Q: The target is ribosome-binding factor A from a Chloroflexota bacterium: MAHRKERADSFIQQELTIILRDKVRDPRVAALTITEVSLTQDRRLARVYVASFADQDTIKEGLAALESAKGVLRRELARVLHWPWTPELIFRLDRSWQQGERIDQLLDEVRREREAQEETVDRDSAADSDGNPAP

The starting minibinder is: SNVYVDTAIALLRNDIGVMKLSDTERAVLERVAKFFEENPDDPKLVLKEAAEMYVAHESKLSKKVKELFYQVIYLLIKAQ

Here is the predicted structure of the unmutated complex.
Amino acid sequence: MAHRKERADSFIQQELTIILRDKVRDPRVAALTITEVSLTQDRRLARVYVASFADQDTIKEGLAALESAKGVLRRELARVLHWPWTPELIFRLDRSWQQGERIDQLLDEVRREREAQEETVDRDSAADSDGNPAP
Amino acid sequence: SNVYVDTAIALLRNDIGVMKLSDTERAVLERVAKFFEENPDDPKLVLKEAAEMYVAHESKLSKKVKELFYQVIYLLIKAQ
């Protein structure tokens, strides 16, 4: 199945995500996540939105690296699309730069719940020495 | 289905296939990927599972696997 009419944007998003991971050997690109692809109606242009949990300087370096890798990305995309032509790629920053703090907050909440649960279990299962033959 | 969940699944399956993973790392990522594949229309549920699996195993995860988790979680936050 080369592509689907109504989900071409989603297909390109998924395939470019893999291509970026597998075929672009630049660690500056590894920090970027493709969050949306918007293909023009004539399929000549794909706007590729990227975001990162990294700082602004790292994001800017990643965007520059994406521009340098555009030829590789288009070549690899052509291999999976099987279209008469491959759209041009335009990279844009998704303005959701606050996502890194959101991830850290989520993980901290899970850590606190887990630590509290572990302390409750340890306290409840703690008994006199007869129940604890080894540490 | 949700494009962010589908993209996260694709990312997980790709990296499981190509990364050098310890037995623990492989088991963790496989379970996360399977859970996402079983719940592709529930981004809140799969976000919770990914976060819980990360925290439960984070001391045993390499830097590259931790980065994969962050990228997956980022996609799932976008799905909210």

A: All structures and effects described here are computational predictions, judged at the interface, rather than measurements.

Q: Binder A10 rests against target I18, and binder L68 grazes target R21. Gain, loss or no change from A10E/L68M?

A: No real change is predicted, so the starting design remains the reference. E10 forms a salt bridge with target R21, while M68 makes no lasting contact. Binder Y4 and T7 lose target T35 and T17, respectively, which may offset the new bridge.

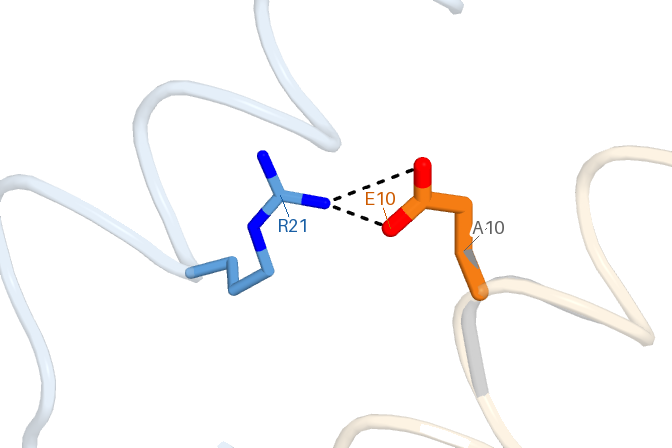
A10E beside target R21, with the old binder overlaid on the new pose; the old side chain is gray, the new one orange and target residues blue. Dashes in these pictures mark polar contacts in a single prediction; the text goes by what most predictions agree on, which may be fewer bonds.

Q: Binder K48 has no stable partner, and Q71 hydrogen-bonds to target R21 and the backbone of A30 and L32. What happens to binding in the K48R/Q71H variant?

A: It is predicted to go up, and this becomes the reference. R48 forms a salt bridge with target E113. H71 lies against target A31, L32 and T33, hydrogen-bonding to the last. Either the charge pair or the ring's fit could be responsible.

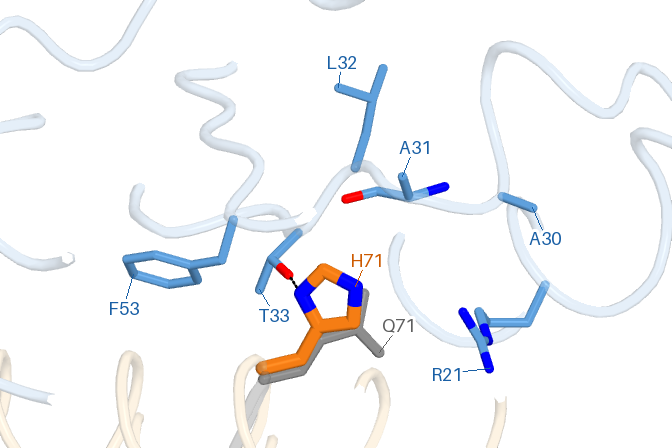
Q71H with target R21, A30, A31, L32 and T33.

Q: In the binder's first helix, V3 touches target S10, and A10 touches target Q14 and I18. Does V3I/A10E reduce affinity?

A: Yes, modelled affinity decreases. I3 adds contact with target Q14, and E10 hydrogen-bonds to it. Losses elsewhere, including binder Y4's bond to the target T35 backbone, may outweigh these additions.

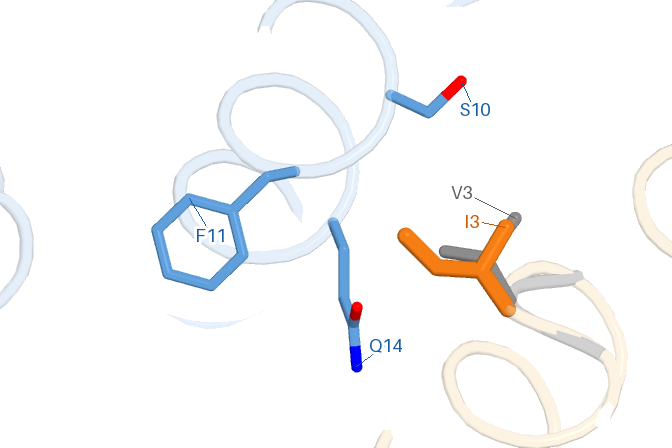
V3I near target S10, F11 and Q14, with the old binder overlaid on the new pose.

Q: Binder V3 meets target S10, and Y4 bonds to the target T35 backbone. Is V3I/Y4K a poorer binder than the reference?

A: Yes, it is predicted to be poorer. I3 stays on target S10, while K4 bonds to target Q13 instead. Binder N14, H71 and L75 also lose contacts, suggesting a looser fit.

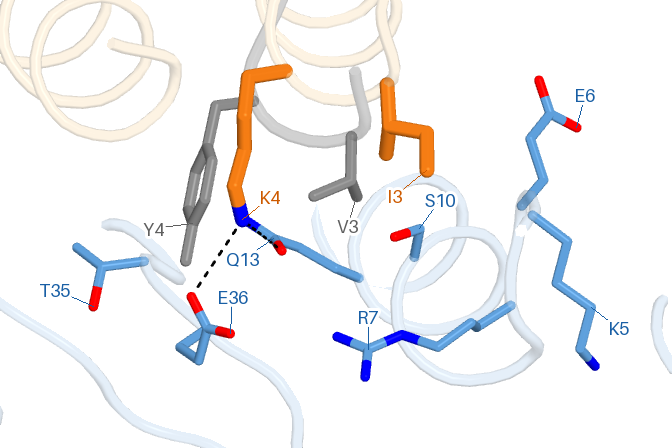
V3I/Y4K with target S10, Q13, T35 and their neighbors.

Q: Y4R/E67K replaces that same tyrosine and binder E67, which brushes target A30. Gain, loss or no change?

A: A predicted loss. R4 preserves the backbone bond, K67 only skims target F53, and binder H71 loses its packing against target T33. These small changes do not clearly explain the result.

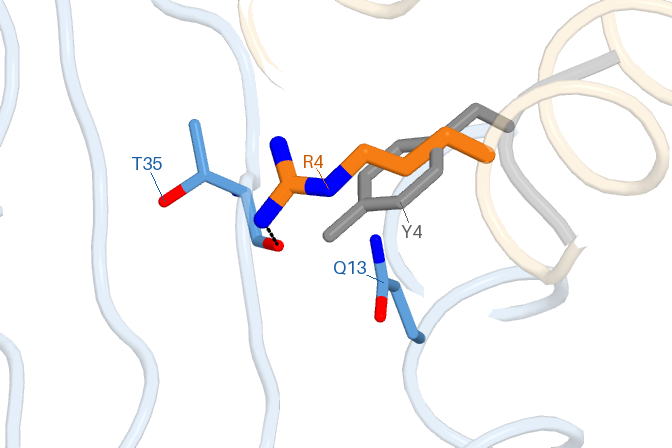
Y4R with target Q13 and T35.

Q: Binder A10 sits against target Q14 and I18, and I77, in helix 4, against target R102 and I103. What happens to binding with A10D/I77M?

A: It is expected to fall. D10 pairs with target R21, but the position gives up its earlier contacts, and M77 keeps only target R102. A salt bridge may be poor compensation for nonpolar contact with target I18 and I103.

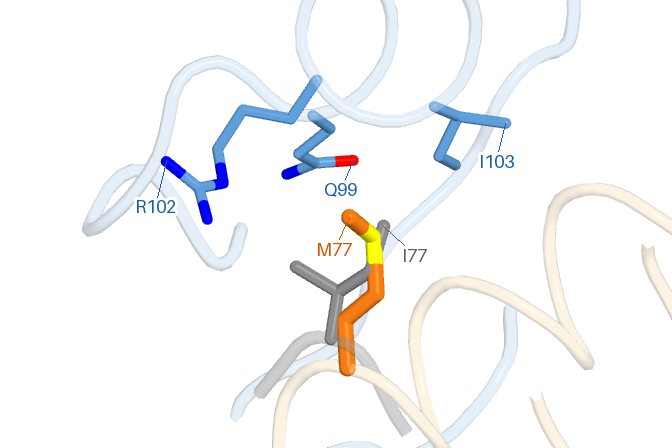
I77M with target Q99, R102 and I103.

Q: Binder D15 forms a salt bridge with target R21. In helix 3, M53 has no steady partner and A56 just reaches target R114. Does D15S/M53E/A56K reduce affinity?

A: No, predicted affinity rises greatly, making this the reference. S15 grazes target F53, E53 has no lasting contact, and K56 lies along target R114. The binder shifts, bringing its T7 to target Q13 and T35 and its L11 to target T33. This new seating may explain the gain, though no single mutation can be credited.

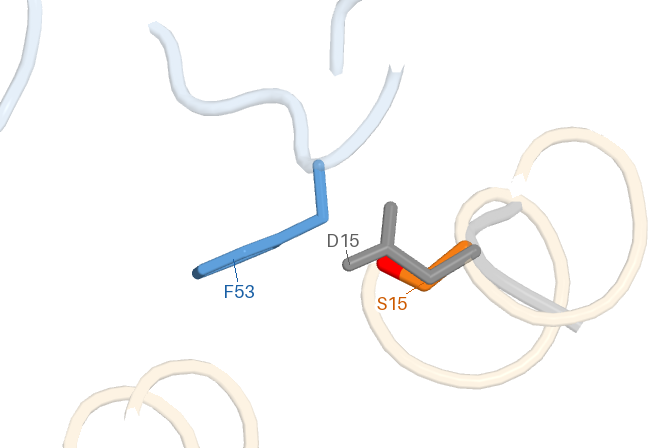
D15S near target F53, with the old binder overlaid on the new pose.

Q: Binder A10 now skims target T33, and E67 leans on target W97. Is A10V/E67V a poorer binder than the reference?

A: Yes, far poorer in the prediction. V10 settles against target T33, and V67 against target F53 and W97. The added contacts do not explain the drop.

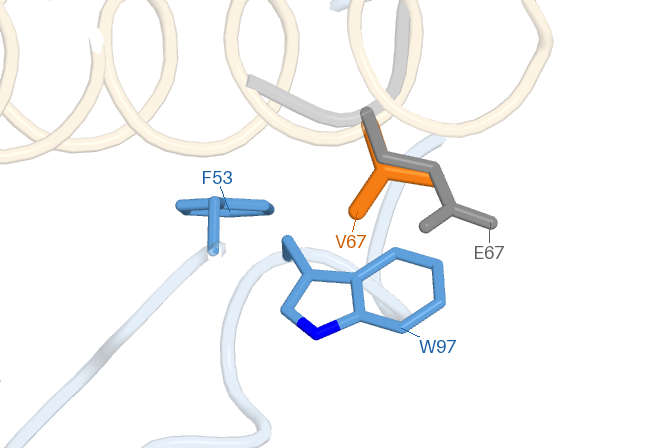
E67V with target F53 and W97.

Q: In helix 4, binder L68 contacts target F53, and I73 contacts target I103. Gain, loss or no change from L68V/I73V?

A: Essentially no computed change, and the reference stays. Both valines keep those partners, so smaller nonpolar side chains seem sufficient, even though helix 3 loses some contact with target L106 and L107.

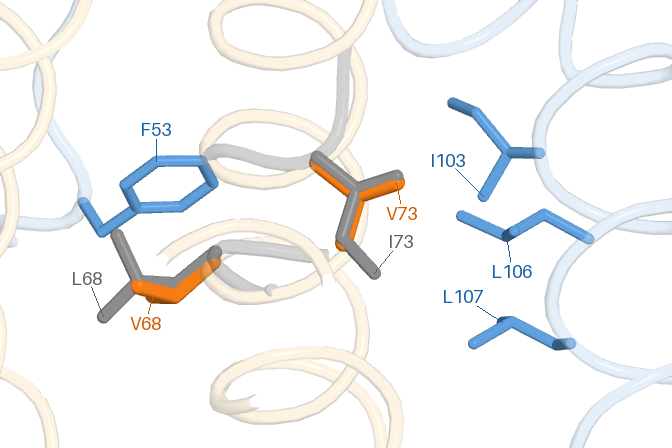
L68V/I73V with target F53, I103, L106 and L107.

Q: Binder K56 lies along target R114, and L68 against target F53. What happens to binding with K56R/L68F?

A: It is predicted to go down. F68 retains target F53, but R56 puts its positive charge near target R114. Repulsion is a plausible cause; lysine, though also positive, may hold its charge farther away.

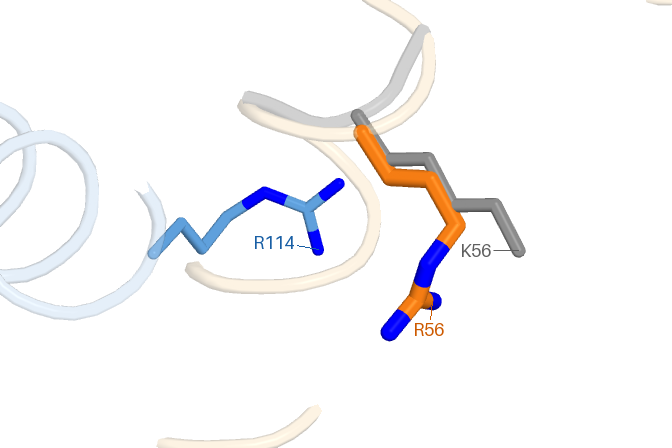
K56R beside target R114.

Q: Binder Y74 touches target S96 and W97, while L75 hardly reaches target T35. Does Y74L/L75R reduce affinity?

A: No, modelled affinity seems steady, and the reference is kept. L74 holds only target S96, while R75 bonds to the target T35 backbone and forms a salt bridge with target E36. Losses and gains may cancel.

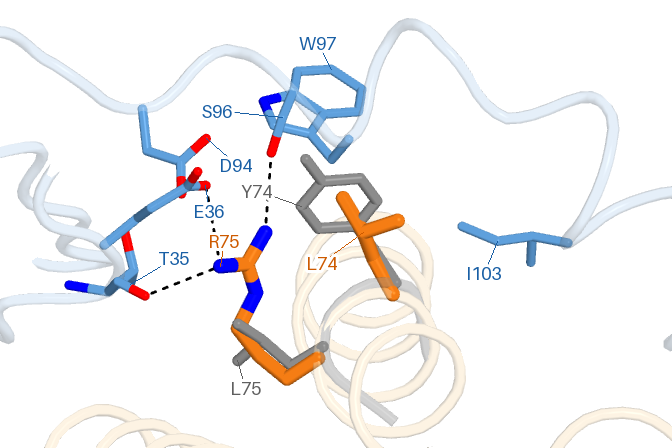
Y74L/L75R with target T35, E36, S96 and W97.

Q: Binder V3 lightly brushes target S10, Q13 and Q14, and F36, in helix 2, has no stable target contact. Is V3I/F36V a poorer binder than the reference?

A: No, it is predicted to be better and becomes the reference. The larger I3 rests against target Q13 and Q14, while V36 stays out of contact. Isoleucine may suit the shifted pose better than the earlier one, where variants carrying it lost, but F36V could also act indirectly.

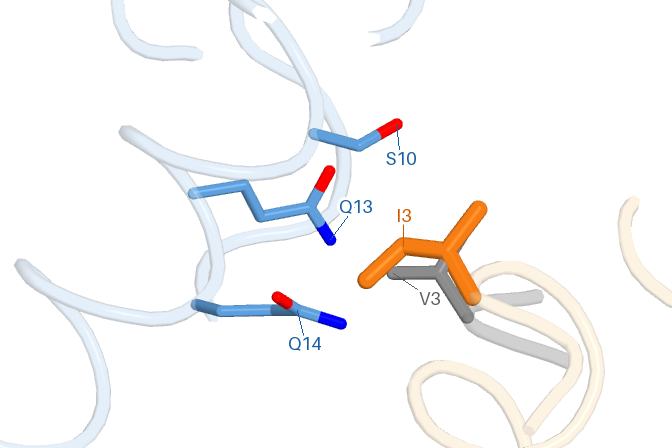
V3I with target S10, Q13 and Q14.

Q: Binder A10 grazes target T33, and E58 forms a salt bridge with target R111. Gain, loss or no change from A10V/E58Q?

A: No appreciable change is predicted, so neither is kept. V10 meets target T33, and Q58 hydrogen-bonds to target R111, perhaps standing in for the bridge. Tolerance of A10V here hints that E67V drove the earlier large drop.

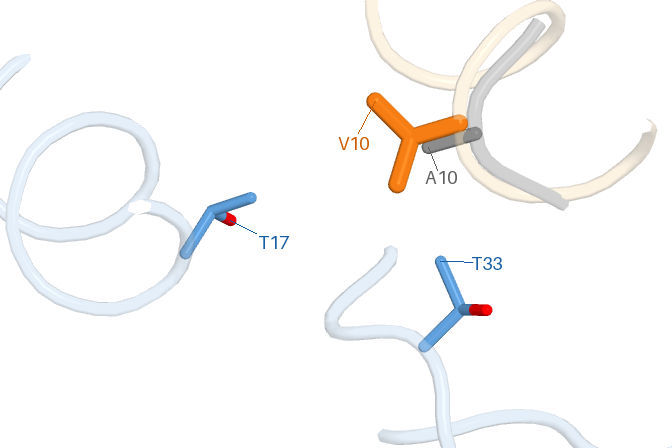
A10V with target T17 and T33.

Q: Binder L11 touches target T33 and F53, and E67 touches target F53 and W97. Binder Y70 nestles among target W97, G100, I103, D104 and L107, hydrogen-bonding to D104. What happens to binding with L11E/E67S/Y70Q?

A: It is expected to weaken. E11 bonds to target T33 and S67 to the target F53 backbone, but Q70 keeps only target I103. The polar replacements probably cannot make up for the lost packing.

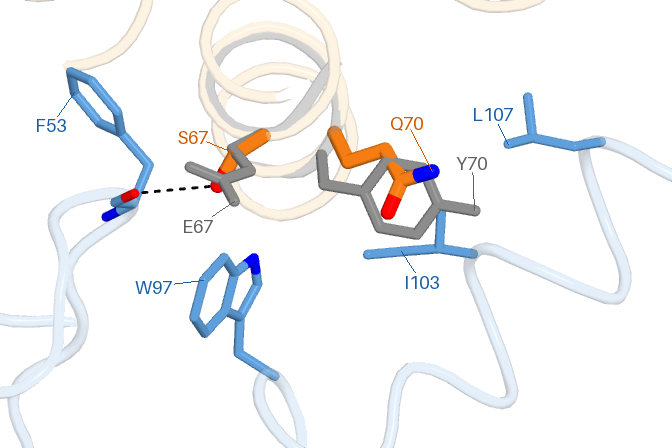
E67S/Y70Q with target F53, W97, I103 and L107, with the old binder overlaid on the new pose.

Q: Binder N14 hydrogen-bonds to target T33, and E52 skims target V110. Binder H71 sits among target F53, D94 and W97, bonding to D94. Does N14Y/E52L/H71W reduce affinity?

A: Yes, computed affinity falls sharply. Y14 contacts target A30 and A31, L52 meets target R114, and W71 extends to target T35 and A51. The hydrogen bonds from positions 14 and 71 disappear, so added bulk may be a poor trade for them.

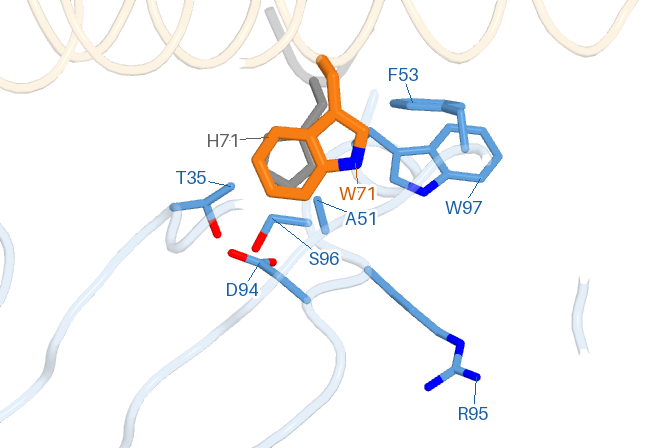
H71W with target T35, A51, F53, D94 and W97.

Q: Binder L11 rests on target T33 and F53, and E52 only brushes target V110. Is L11V/E52R a poorer binder than the reference?

A: Yes, it is predicted to be much poorer. R52 lies against target V110, but V11 loses target F53 and scarcely reaches T33. The binder moves, and its T7 and N14 lose their hydrogen bonds. Leucine's reach may help seat helix 1, although E52R could also cause the movement.

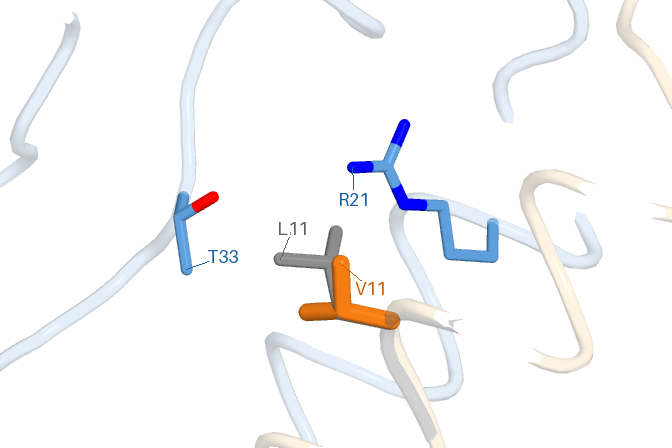
L11V near target R21 and T33, with the old binder overlaid on the new pose.

Q: Binder R48 pairs with target E113, E52 grazes target V110, and I73 touches target I103. Gain, loss or no change from R48K/E52Q/I73F?

A: About no change in the prediction, so the reference stands. K48 keeps the salt bridge and adds target V110, which Q52 still only grazes. F73 adds target L107 as binder V55 loses it. The chemistry seems largely conserved.

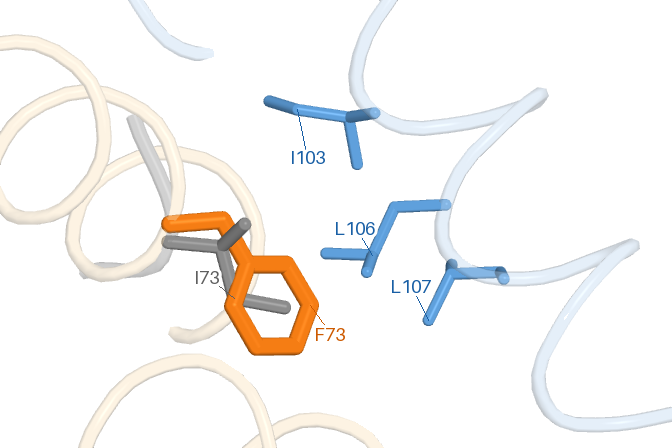
I73F with target I103, L106 and L107.

Q: Which design comes out best overall?

A: The one carrying V3I/D15S/F36V/K48R/M53E/A56K/Q71H. It is predicted to bind far better than the start, with a confidently modelled interface: SNIYVDTAIALLRNSIGVMKLSDTERAVLERVAKFVEENPDDPKLVLREAAEEYVKHESKLSKKVKELFYHVIYLLIKAQ

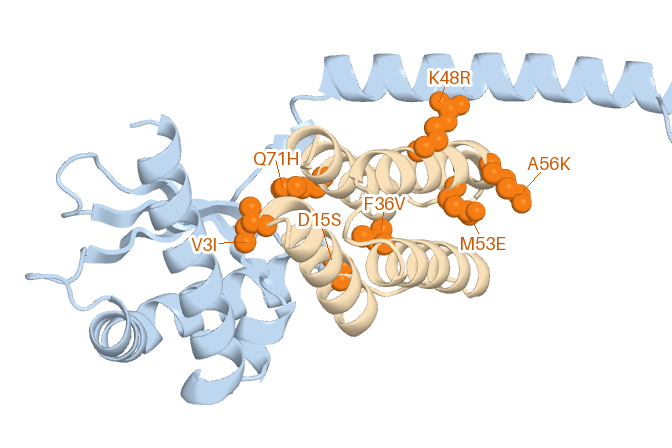
The final complex, with the target pale blue, the binder pale orange and side chains that differ from the start as orange spheres.

Q: What does this target want from a binder?

A: The predictions favor nonpolar coverage of two patches. Target T33 and F53 take a leucine at binder position 11, with binder M19 and L68 also covering F53. The target helix around I103, L106 and L107 takes binder Y70, supported by L47, A51, Y54, V55 and a nonpolar residue at 73, where size seems flexible.

Around these, they favor hydrogen bonds from binder T7, N14 and H71 to target Q13, T33 and D94, respectively. They also favor a positive residue at binder 48 facing target E113, glutamate or glutamine at 58 facing target R111, and possibly isoleucine at 3.

They disfavor variants that shorten or charge binder L11, remove the ring at 70, enlarge 14 and 71, put valine at 67, or set arginine at 56 against target R114. Because these mutations came in combinations, each individual preference remains an inference.